Design review: a minibinder for bacterial corrinoid adenosyltransferase

Target, corrinoid adenosyltransferase: MTSNAQPLSSLPANRRGRVQLYTGDGKGKTTAALGLAFRAAGHGWRVHILHFMKQDSSYGEIHSAGRMGNNWQVEQCGRPNFVNRQHPAPEDIACAQQGLQRAFTLAREGQIDLLILDELINALDFGLVSLEAVLELLACRAPATELVLTGRNAPAPLIAAADLVTEMRCIKHYYNAGLEARLGIEY

Starting binder, 69 residues: NEFKKIFKKLDKDLSKSGVSDSQKVFDKAHESLYKAEKKKGKKGKLSKEDKKYIDKFEKKAKNWFRATR

The predicted pose of the binder on its target:
């Protein structure tokens, strides 16, 4: 029975979906979410990954999607341009809002075991979506759906609403030594 | 060229900052570019050289973003 009518409180604790945040300034937020997704897919979980603020087919995880089973779905919502954090273009706001509406649909329907909203925290930080809307998304998700959000600068109310929060701290990075993002490693 | 100056300052500031501080450096450069673009739009169109340095900024910002995901 795949009924989504069941209230969250009626599921056993080990079957209730949790909210996870991967935040911080260090590399690893997206990689950790993808690693979790890889593990979950290996157990037959229905995995859906939605990348915010991105329109770029060169990323290896986009190529990998074609080699995963039918329980692995990947979407990008955004434009190829770098978003101005202080003066976001109306087009970037519209793309992020469309992505958020897609996330609401995916989260509510009960058809997904693991939903990853990659860089949604960045979209929030850039003002492309509202904190209120993101908190509503967390609250409206199907009871058994695990939800993972990634991005920099997670605000305190979002942290308070989550069940698990991991901060990726940038202790040392080869970017500071002039090494640019590398195919296969960063994309 | 004003756009070139903004980009060169970005390069200098990034060489002095850690990855954790880079967001502020990019934000400052982006604000300067935004103001320069608005100013130029009132008087005329962006030149080929102006667009070159705007594109250089975008490439550098995307590279940083990729590196820290």
């Amino acid at each position: 029975m795949t009924s989504n009518a069941q209230p969250l409180s009626s599921l056993p604790a080990n079957r209730r979906g949790r909210v996870q945040l991967y935040t911080g300034d260090g590399k690893g937020k997206t990689t950790a979410a993808l690693g979790l997704a890889f593990r979950a897919a290996g157990h037959g979980w229905r995995v859906h990954i939605l990348h915010f603020m991105k329109q770029d087919s060169s990323y290896g995880e986009i190529h990998s999607a074609g080699r995963m089973g039918n329980n692995w779905q990947v979407e990008q919502c955004g434009r190829p341009n770098f978003v101005n954090r202080q003066h976001p273009a109306p087009e970037d706001i519209a793309c992020a809002q469309q992505g958020l509406q897609r996330a609401f649909t995916l989260a509510r329907e009960g058809q997904i075991d693991l939903l990853i909203l990659d860089e949604l925290i960045n979209a929030l930080d850039f003002g492309l979506v509202s904190l209120e809307a993101v908190l509503e998304l967390l609250a409206c998700r199907a009871p058994a759906t695990e939800l993972v959000l990634t991005g920099r600068n997670a605000p305190a109310p979002l942290i308070a609403a989550a069940d698990l929060v991991t901060e990726m701290r940038c202790i040392k990075h080869y970017y500071n030594a002039g090494l640019e993002a590398r195919l296969g490693i960063e994309y | 060229n004003e756009f070139k100056k903004i980009f060169k300052k970005l390069d200098k500031d990034l060489s002095k900052s850690g990855v954790s501080d880079s967001q502020k450096v990019f934000d400052k450069a982006h604000e300067s570019l935004y103001k320069a673009e608005k100013k130029k739009g009132k008087k005329g169109k962006l030149s080929k050289e102006d667009k070159k340095y705007i594109d250089k900024f975008e490439k550098k910002a995307k590279n940083w973003f990729r590196a820290t995901r």

The site is mostly loops. The binder's second helix lies against target residues Phe82 to His87, its third helix reaches Asp56, Tyr59 and the stretch around Tyr175, and its C-terminus meets Gly28 to Thr30. All structures and binding effects here are computed predictions, not experimental findings.

As a result of p.Asp27Glu, p.Phe57Ile, p.Glu58Ile and p.Phe65Leu, predicted affinity falls below that of the starting baseline. Binder Glu27 keeps the salt bridge to target Arg85, and Leu65 still rests on Phe82. Neither isoleucine holds a steady contact, and the hydrogen bond from binder Glu58 to the target's Phe82 backbone disappears, a plausible cost.

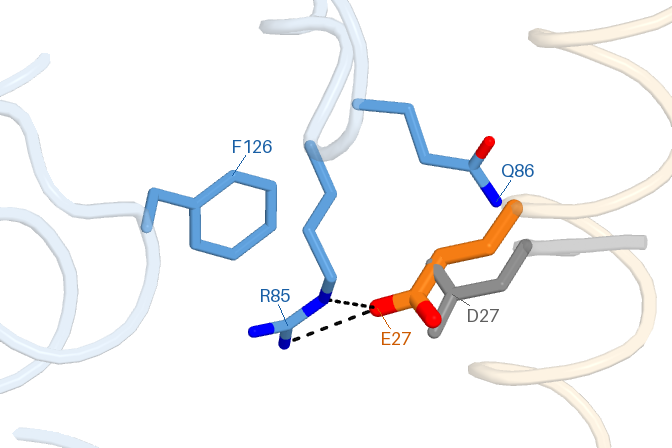
The p.Asp27Glu swap near target Arg85, Gln86 and Phe126, with the old side chain gray, the new one orange and target residues blue. In every panel, a dashed line is a polar contact in that particular model; only those that persist from model to model count as bonds in the text.

Applied to the starting binder, p.Asp27Glu and p.His30Arg yield a tighter predicted binder. In the second helix, the longer Glu27 keeps its salt bridge to target Arg85 and also reaches Phe82 and Phe126. Arg30 lies against target Phe82 and Asn84, as histidine does. The extra reach may help, though neither swap is tested alone. This design becomes the baseline.

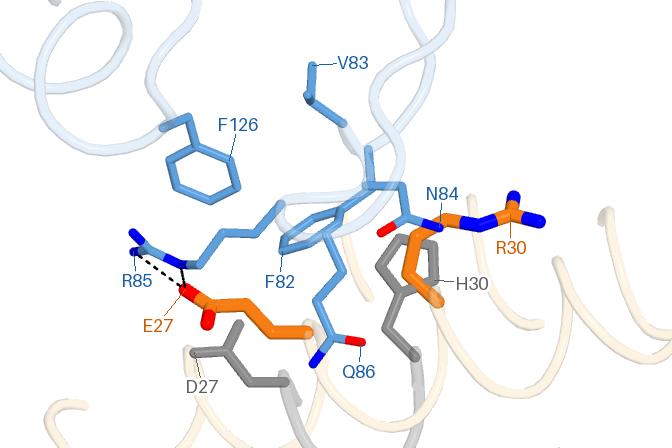
The p.Asp27Glu and p.His30Arg swaps beside target Phe82, Asn84, Arg85 and Phe126.

Computed for p.Ser20Trp, p.Gln23Tyr, p.Arg66Tyr and p.Thr68Glu: much weaker binding. Binder residues 20 and 23 both lose hydrogen bonds to target Arg152. Tyr66 keeps arginine's neighbors but cannot form its salt bridge to target Asp56. Glu68 trades a backbone hydrogen bond to target Lys29 for salt bridges with Lys29 and Arg152, which apparently do not compensate.

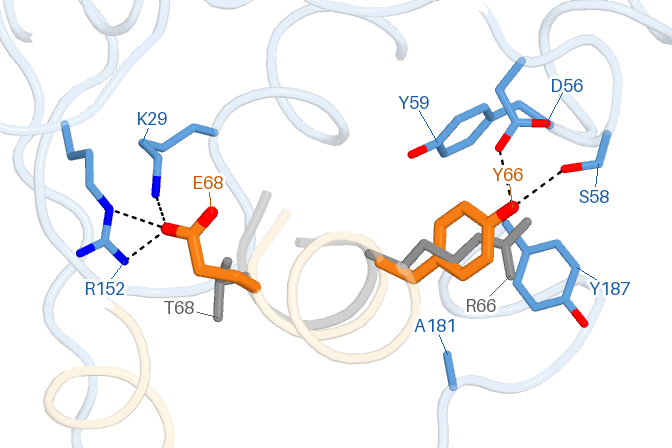
The p.Arg66Tyr and p.Thr68Glu swaps among target Lys29, Asp56, Tyr59 and Arg152.

With p.Phe65Glu, predicted binding improves. In the baseline, this third-helix phenylalanine sits against target Glu119, whereas the glutamate only grazes Phe82. No new bond explains the gain, so the benefit may come from removing a bulky hydrophobic ring from beside a charged group. Glu65 joins the baseline.

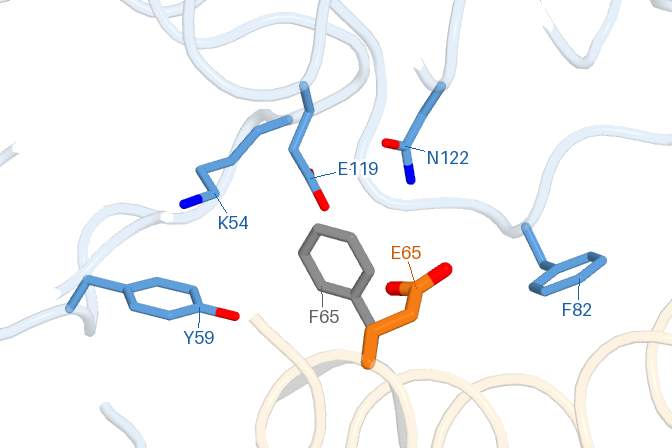
The p.Phe65Glu swap near target Lys54, Phe82 and Glu119.

Modeling suggests that, upon p.Arg69Tyr, the binder retains its affinity. The terminal residue gives up salt bridges to target Glu61 and Asp118, escapes the like charge of Lys54, and lays its ring against Lys54, Tyr59 and Glu119. Its backbone hydrogen bonds to target Gly28, Lys29 and Thr30 persist and may matter more than the side chain. The baseline keeps Arg69.

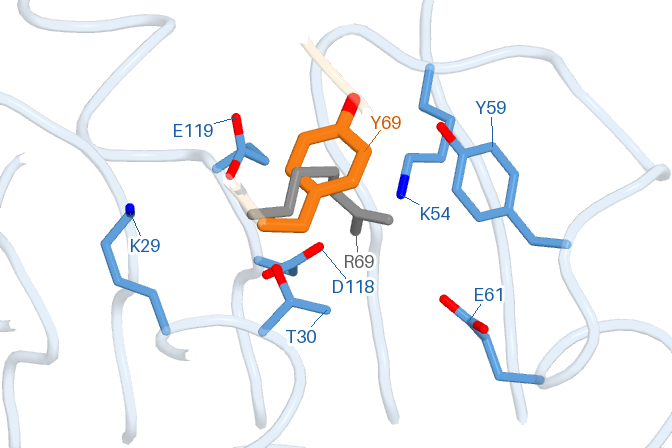
The p.Arg69Tyr swap among target Thr30, Lys54, Glu61 and Asp118.

In silico, p.Leu14Tyr should lower affinity. Leucine, in the binder's first helix, only brushes target Tyr175, while tyrosine presses against it and adds a hydrogen bond. These contacts do not explain the loss, and Leu14 stays.

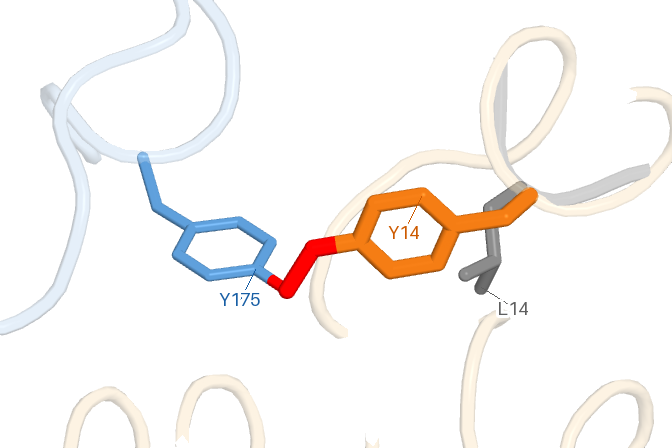
The p.Leu14Tyr swap beside target Tyr175.

As a result of p.Ala61Phe, predicted affinity decreases. The third-helix alanine already touches target Phe82. The ring adds contact with Asn81, but binder Glu65 now lies near the like-charged target Glu119. The space probably suits a small side chain, and Ala61 remains.

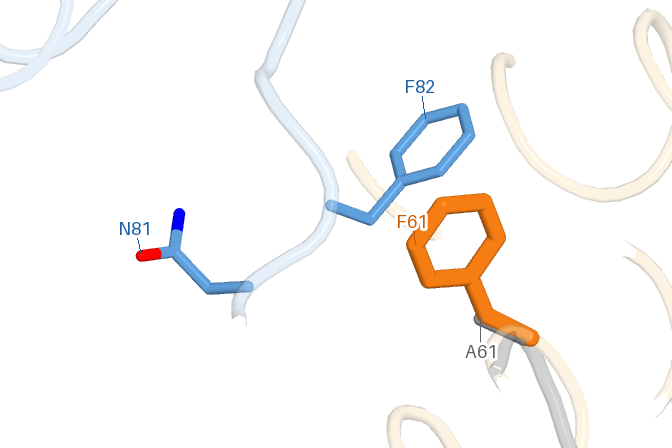
The p.Ala61Phe swap against target Asn81 and Phe82.

Applied to the baseline, p.Glu65Lys yields an equivalent predicted binder. Like glutamate, lysine makes only glancing contact, here with target Met53, Asn81 and Phe82. Since either charge serves, the earlier gain at this position probably reflects losing phenylalanine. Glu65 is retained.

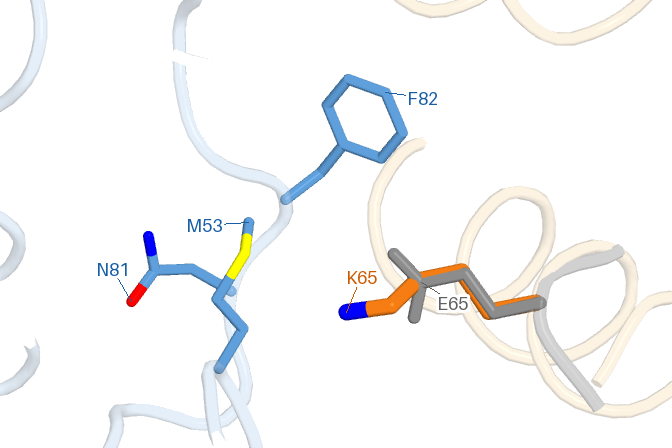
The p.Glu65Lys swap near target Met53, Asn81 and Phe82.

Computed for p.Val19His, p.Lys62His, p.Arg66Val and p.Arg69Ser: far weaker binding. In the binder's loop, His19 loses valine's hold on target Cys170, His173 and Tyr175. Both salt bridges to target Asp56 vanish, although His62 makes a hydrogen bond there. Ser69 keeps backbone bonds to target Gly28 and Lys29 but not Thr30. Any of these losses could contribute.

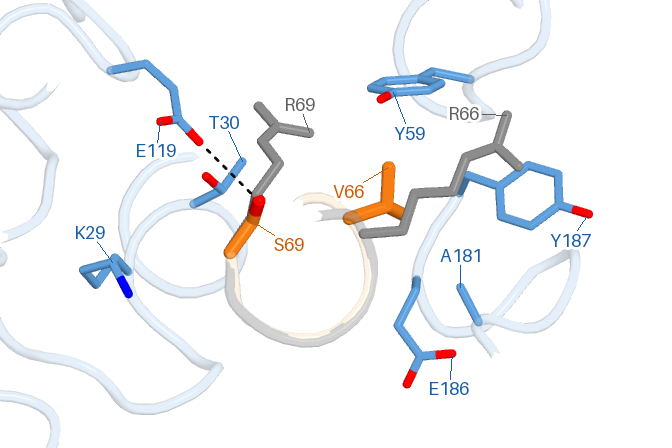
The p.Arg69Ser and p.Arg66Val swaps near target Lys29, Thr30, Tyr59 and Tyr187.

With p.Val19Ile, p.Ser22Ala, p.Phe26Leu and p.Arg69Glu, predicted binding holds steady. Binder Ile19 still covers target His173 and Tyr175, Ala22 remains peripheral, and Leu26 takes over the contact with Phe82. Glu69 preserves the backbone bonds and pairs with target Lys54, though it approaches the like charge of Glu119. The baseline is unchanged.

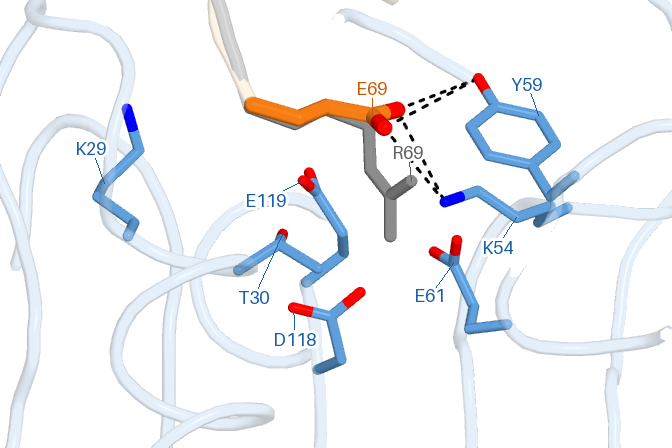
The p.Arg69Glu swap among target Thr30, Lys54, Tyr59 and Glu119.

Modeling indicates that, upon p.Val19Leu and p.Arg69Val, the binder keeps its affinity. Leu19 reproduces valine's contacts. Val69 has no salt bridges, yet its backbone binds target Lys29, Thr30 and Thr31, again suggesting that the main chain anchors this end. Neither swap is carried forward.

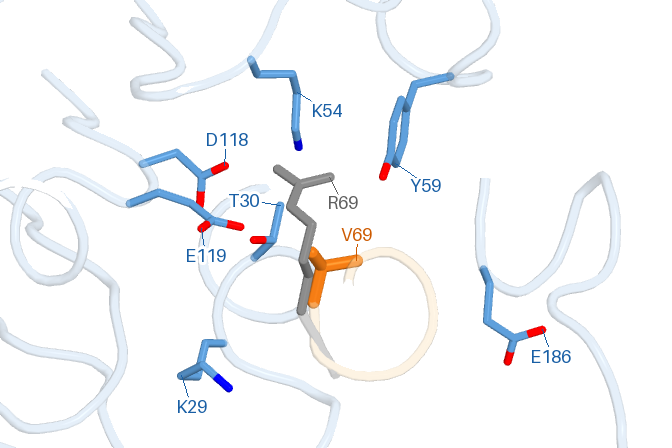
The p.Arg69Val swap near target Lys29, Thr30 and Lys54.

In silico, p.Phe26Lys, p.Glu27Leu, p.Glu58Lys and p.Arg69Gln should lower affinity sharply. The binder has no reliable modeled placement, so new contacts cannot be read. The first three swaps remove side chains that hold the target's Asn81 to Arg85 loop, including the acid paired with Arg85, which may explain the result.

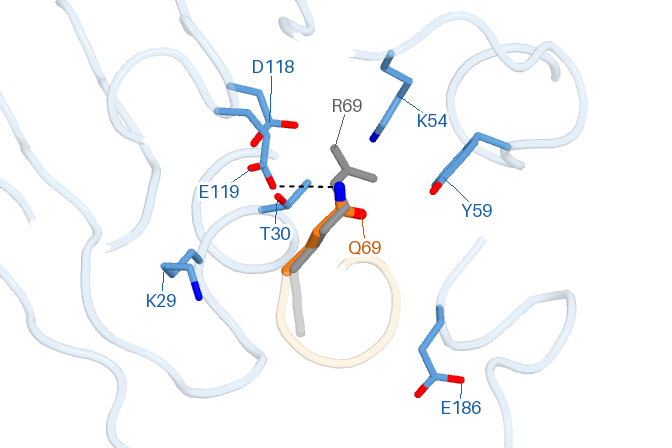
The p.Arg69Gln swap, with target Lys29, Thr30, Lys54 and Tyr59.

As a result of p.Ser20His and p.Glu27Gln, predicted affinity drops. Binder His20 gains a hydrogen bond to target Asp25 but loses the backbone bond to Arg152. Gln27 keeps glutamate's packing and bonds to the target backbone, but cannot form the Arg85 salt bridge. Charge may therefore matter here, though the two effects are not separated.

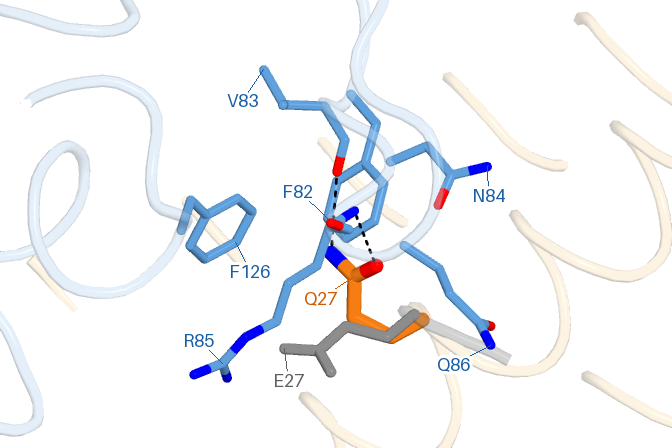
The p.Glu27Gln swap beside target Phe82, Val83, Arg85 and Phe126.

Applied to the baseline, p.Val19Ile, p.Trp64Tyr, p.Ala67Phe and p.Arg69Gln yield a tighter predicted binder. Near the end of the third helix, Phe67 keeps alanine's backbone bond to target His173 and contact with Tyr175, while spreading across His173, Tyr174, Leu179, Glu180, Ala181 and Glu186. Binder Tyr64 adds a hydrogen bond to target Arg152, Gln69 bonds to Lys54 while keeping its backbone anchors, and Ile19 stays on His173 and Tyr175. The newly covered surface is a plausible source of the gain, but no swap is isolated. All four enter the baseline.

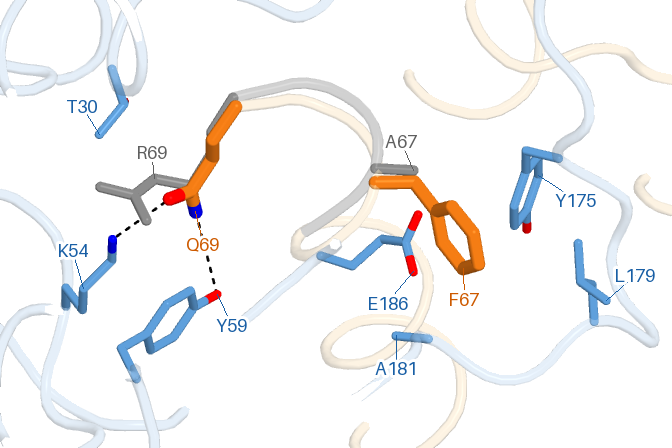
The p.Arg69Gln and p.Ala67Phe swaps near target Thr30, Lys54, Tyr175 and Leu179.

Computed for p.Glu58Val and p.Arg66Ser: much weaker binding. Binder Val58 cannot make glutamate's hydrogen bonds to target Asn81 and the Phe82 backbone. Ser66 touches only target Glu186, giving up the Asp56 salt bridge, the Ser58 hydrogen bond and the packing against Tyr59, Ala181 and Tyr187. Both replacements seem too short for these roles, and the baseline stands.

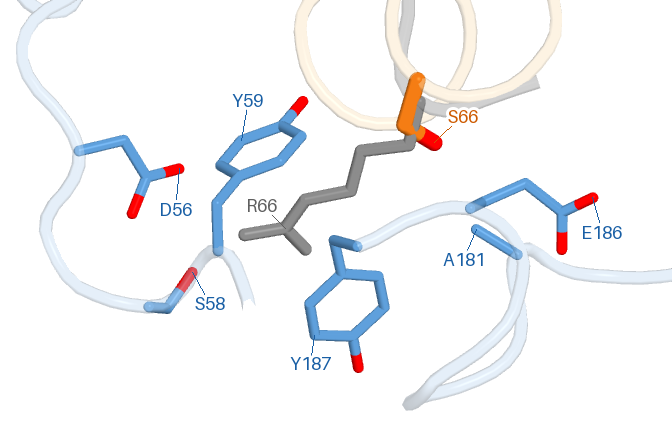
The p.Arg66Ser swap among target Asp56, Ser58, Tyr59 and Glu186.

The best design overall combines p.Val19Ile, p.Asp27Glu, p.His30Arg, p.Trp64Tyr, p.Phe65Glu, p.Ala67Phe and p.Arg69Gln. It is predicted to bind far better than the start, with a confidently modeled interface.

Final binder: NEFKKIFKKLDKDLSKSGISDSQKVFEKARESLYKAEKKKGKKGKLSKEDKKYIDKFEKKAKNYERFTQ

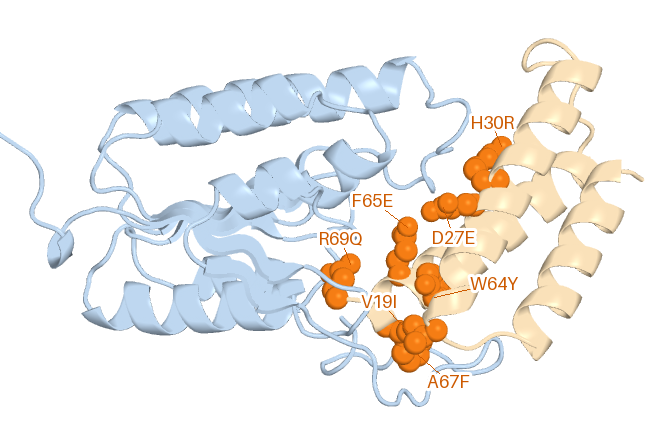
The final complex, with the target pale blue, the binder pale orange and side chains that differ from the start as orange spheres.

The predictions favor a binder that surrounds target Phe82, with glutamate at binder position 27 to pair with Arg85, glutamate at 58 to hydrogen-bond to the loop, and a small residue at 61. They favor arginine at 66, long enough to pair with target Asp56 while lying against Tyr59 and Tyr187. Every design replacing Glu58 or Arg66 fares worse, though always alongside other swaps. Around target His173 and Tyr175, they favor an aliphatic residue at binder position 19 and, within the best combination, tyrosine at 64 and phenylalanine at 67. Position 69 accepts varied side chains while its backbone holds the target around Lys29 and Thr30, and position 65 accepts either charge. They disfavor phenylalanine at binder positions 61 and 65, tyrosine at 14, and combinations that put a ring at 20 or give up the salt bridges to target Arg85 and Asp56.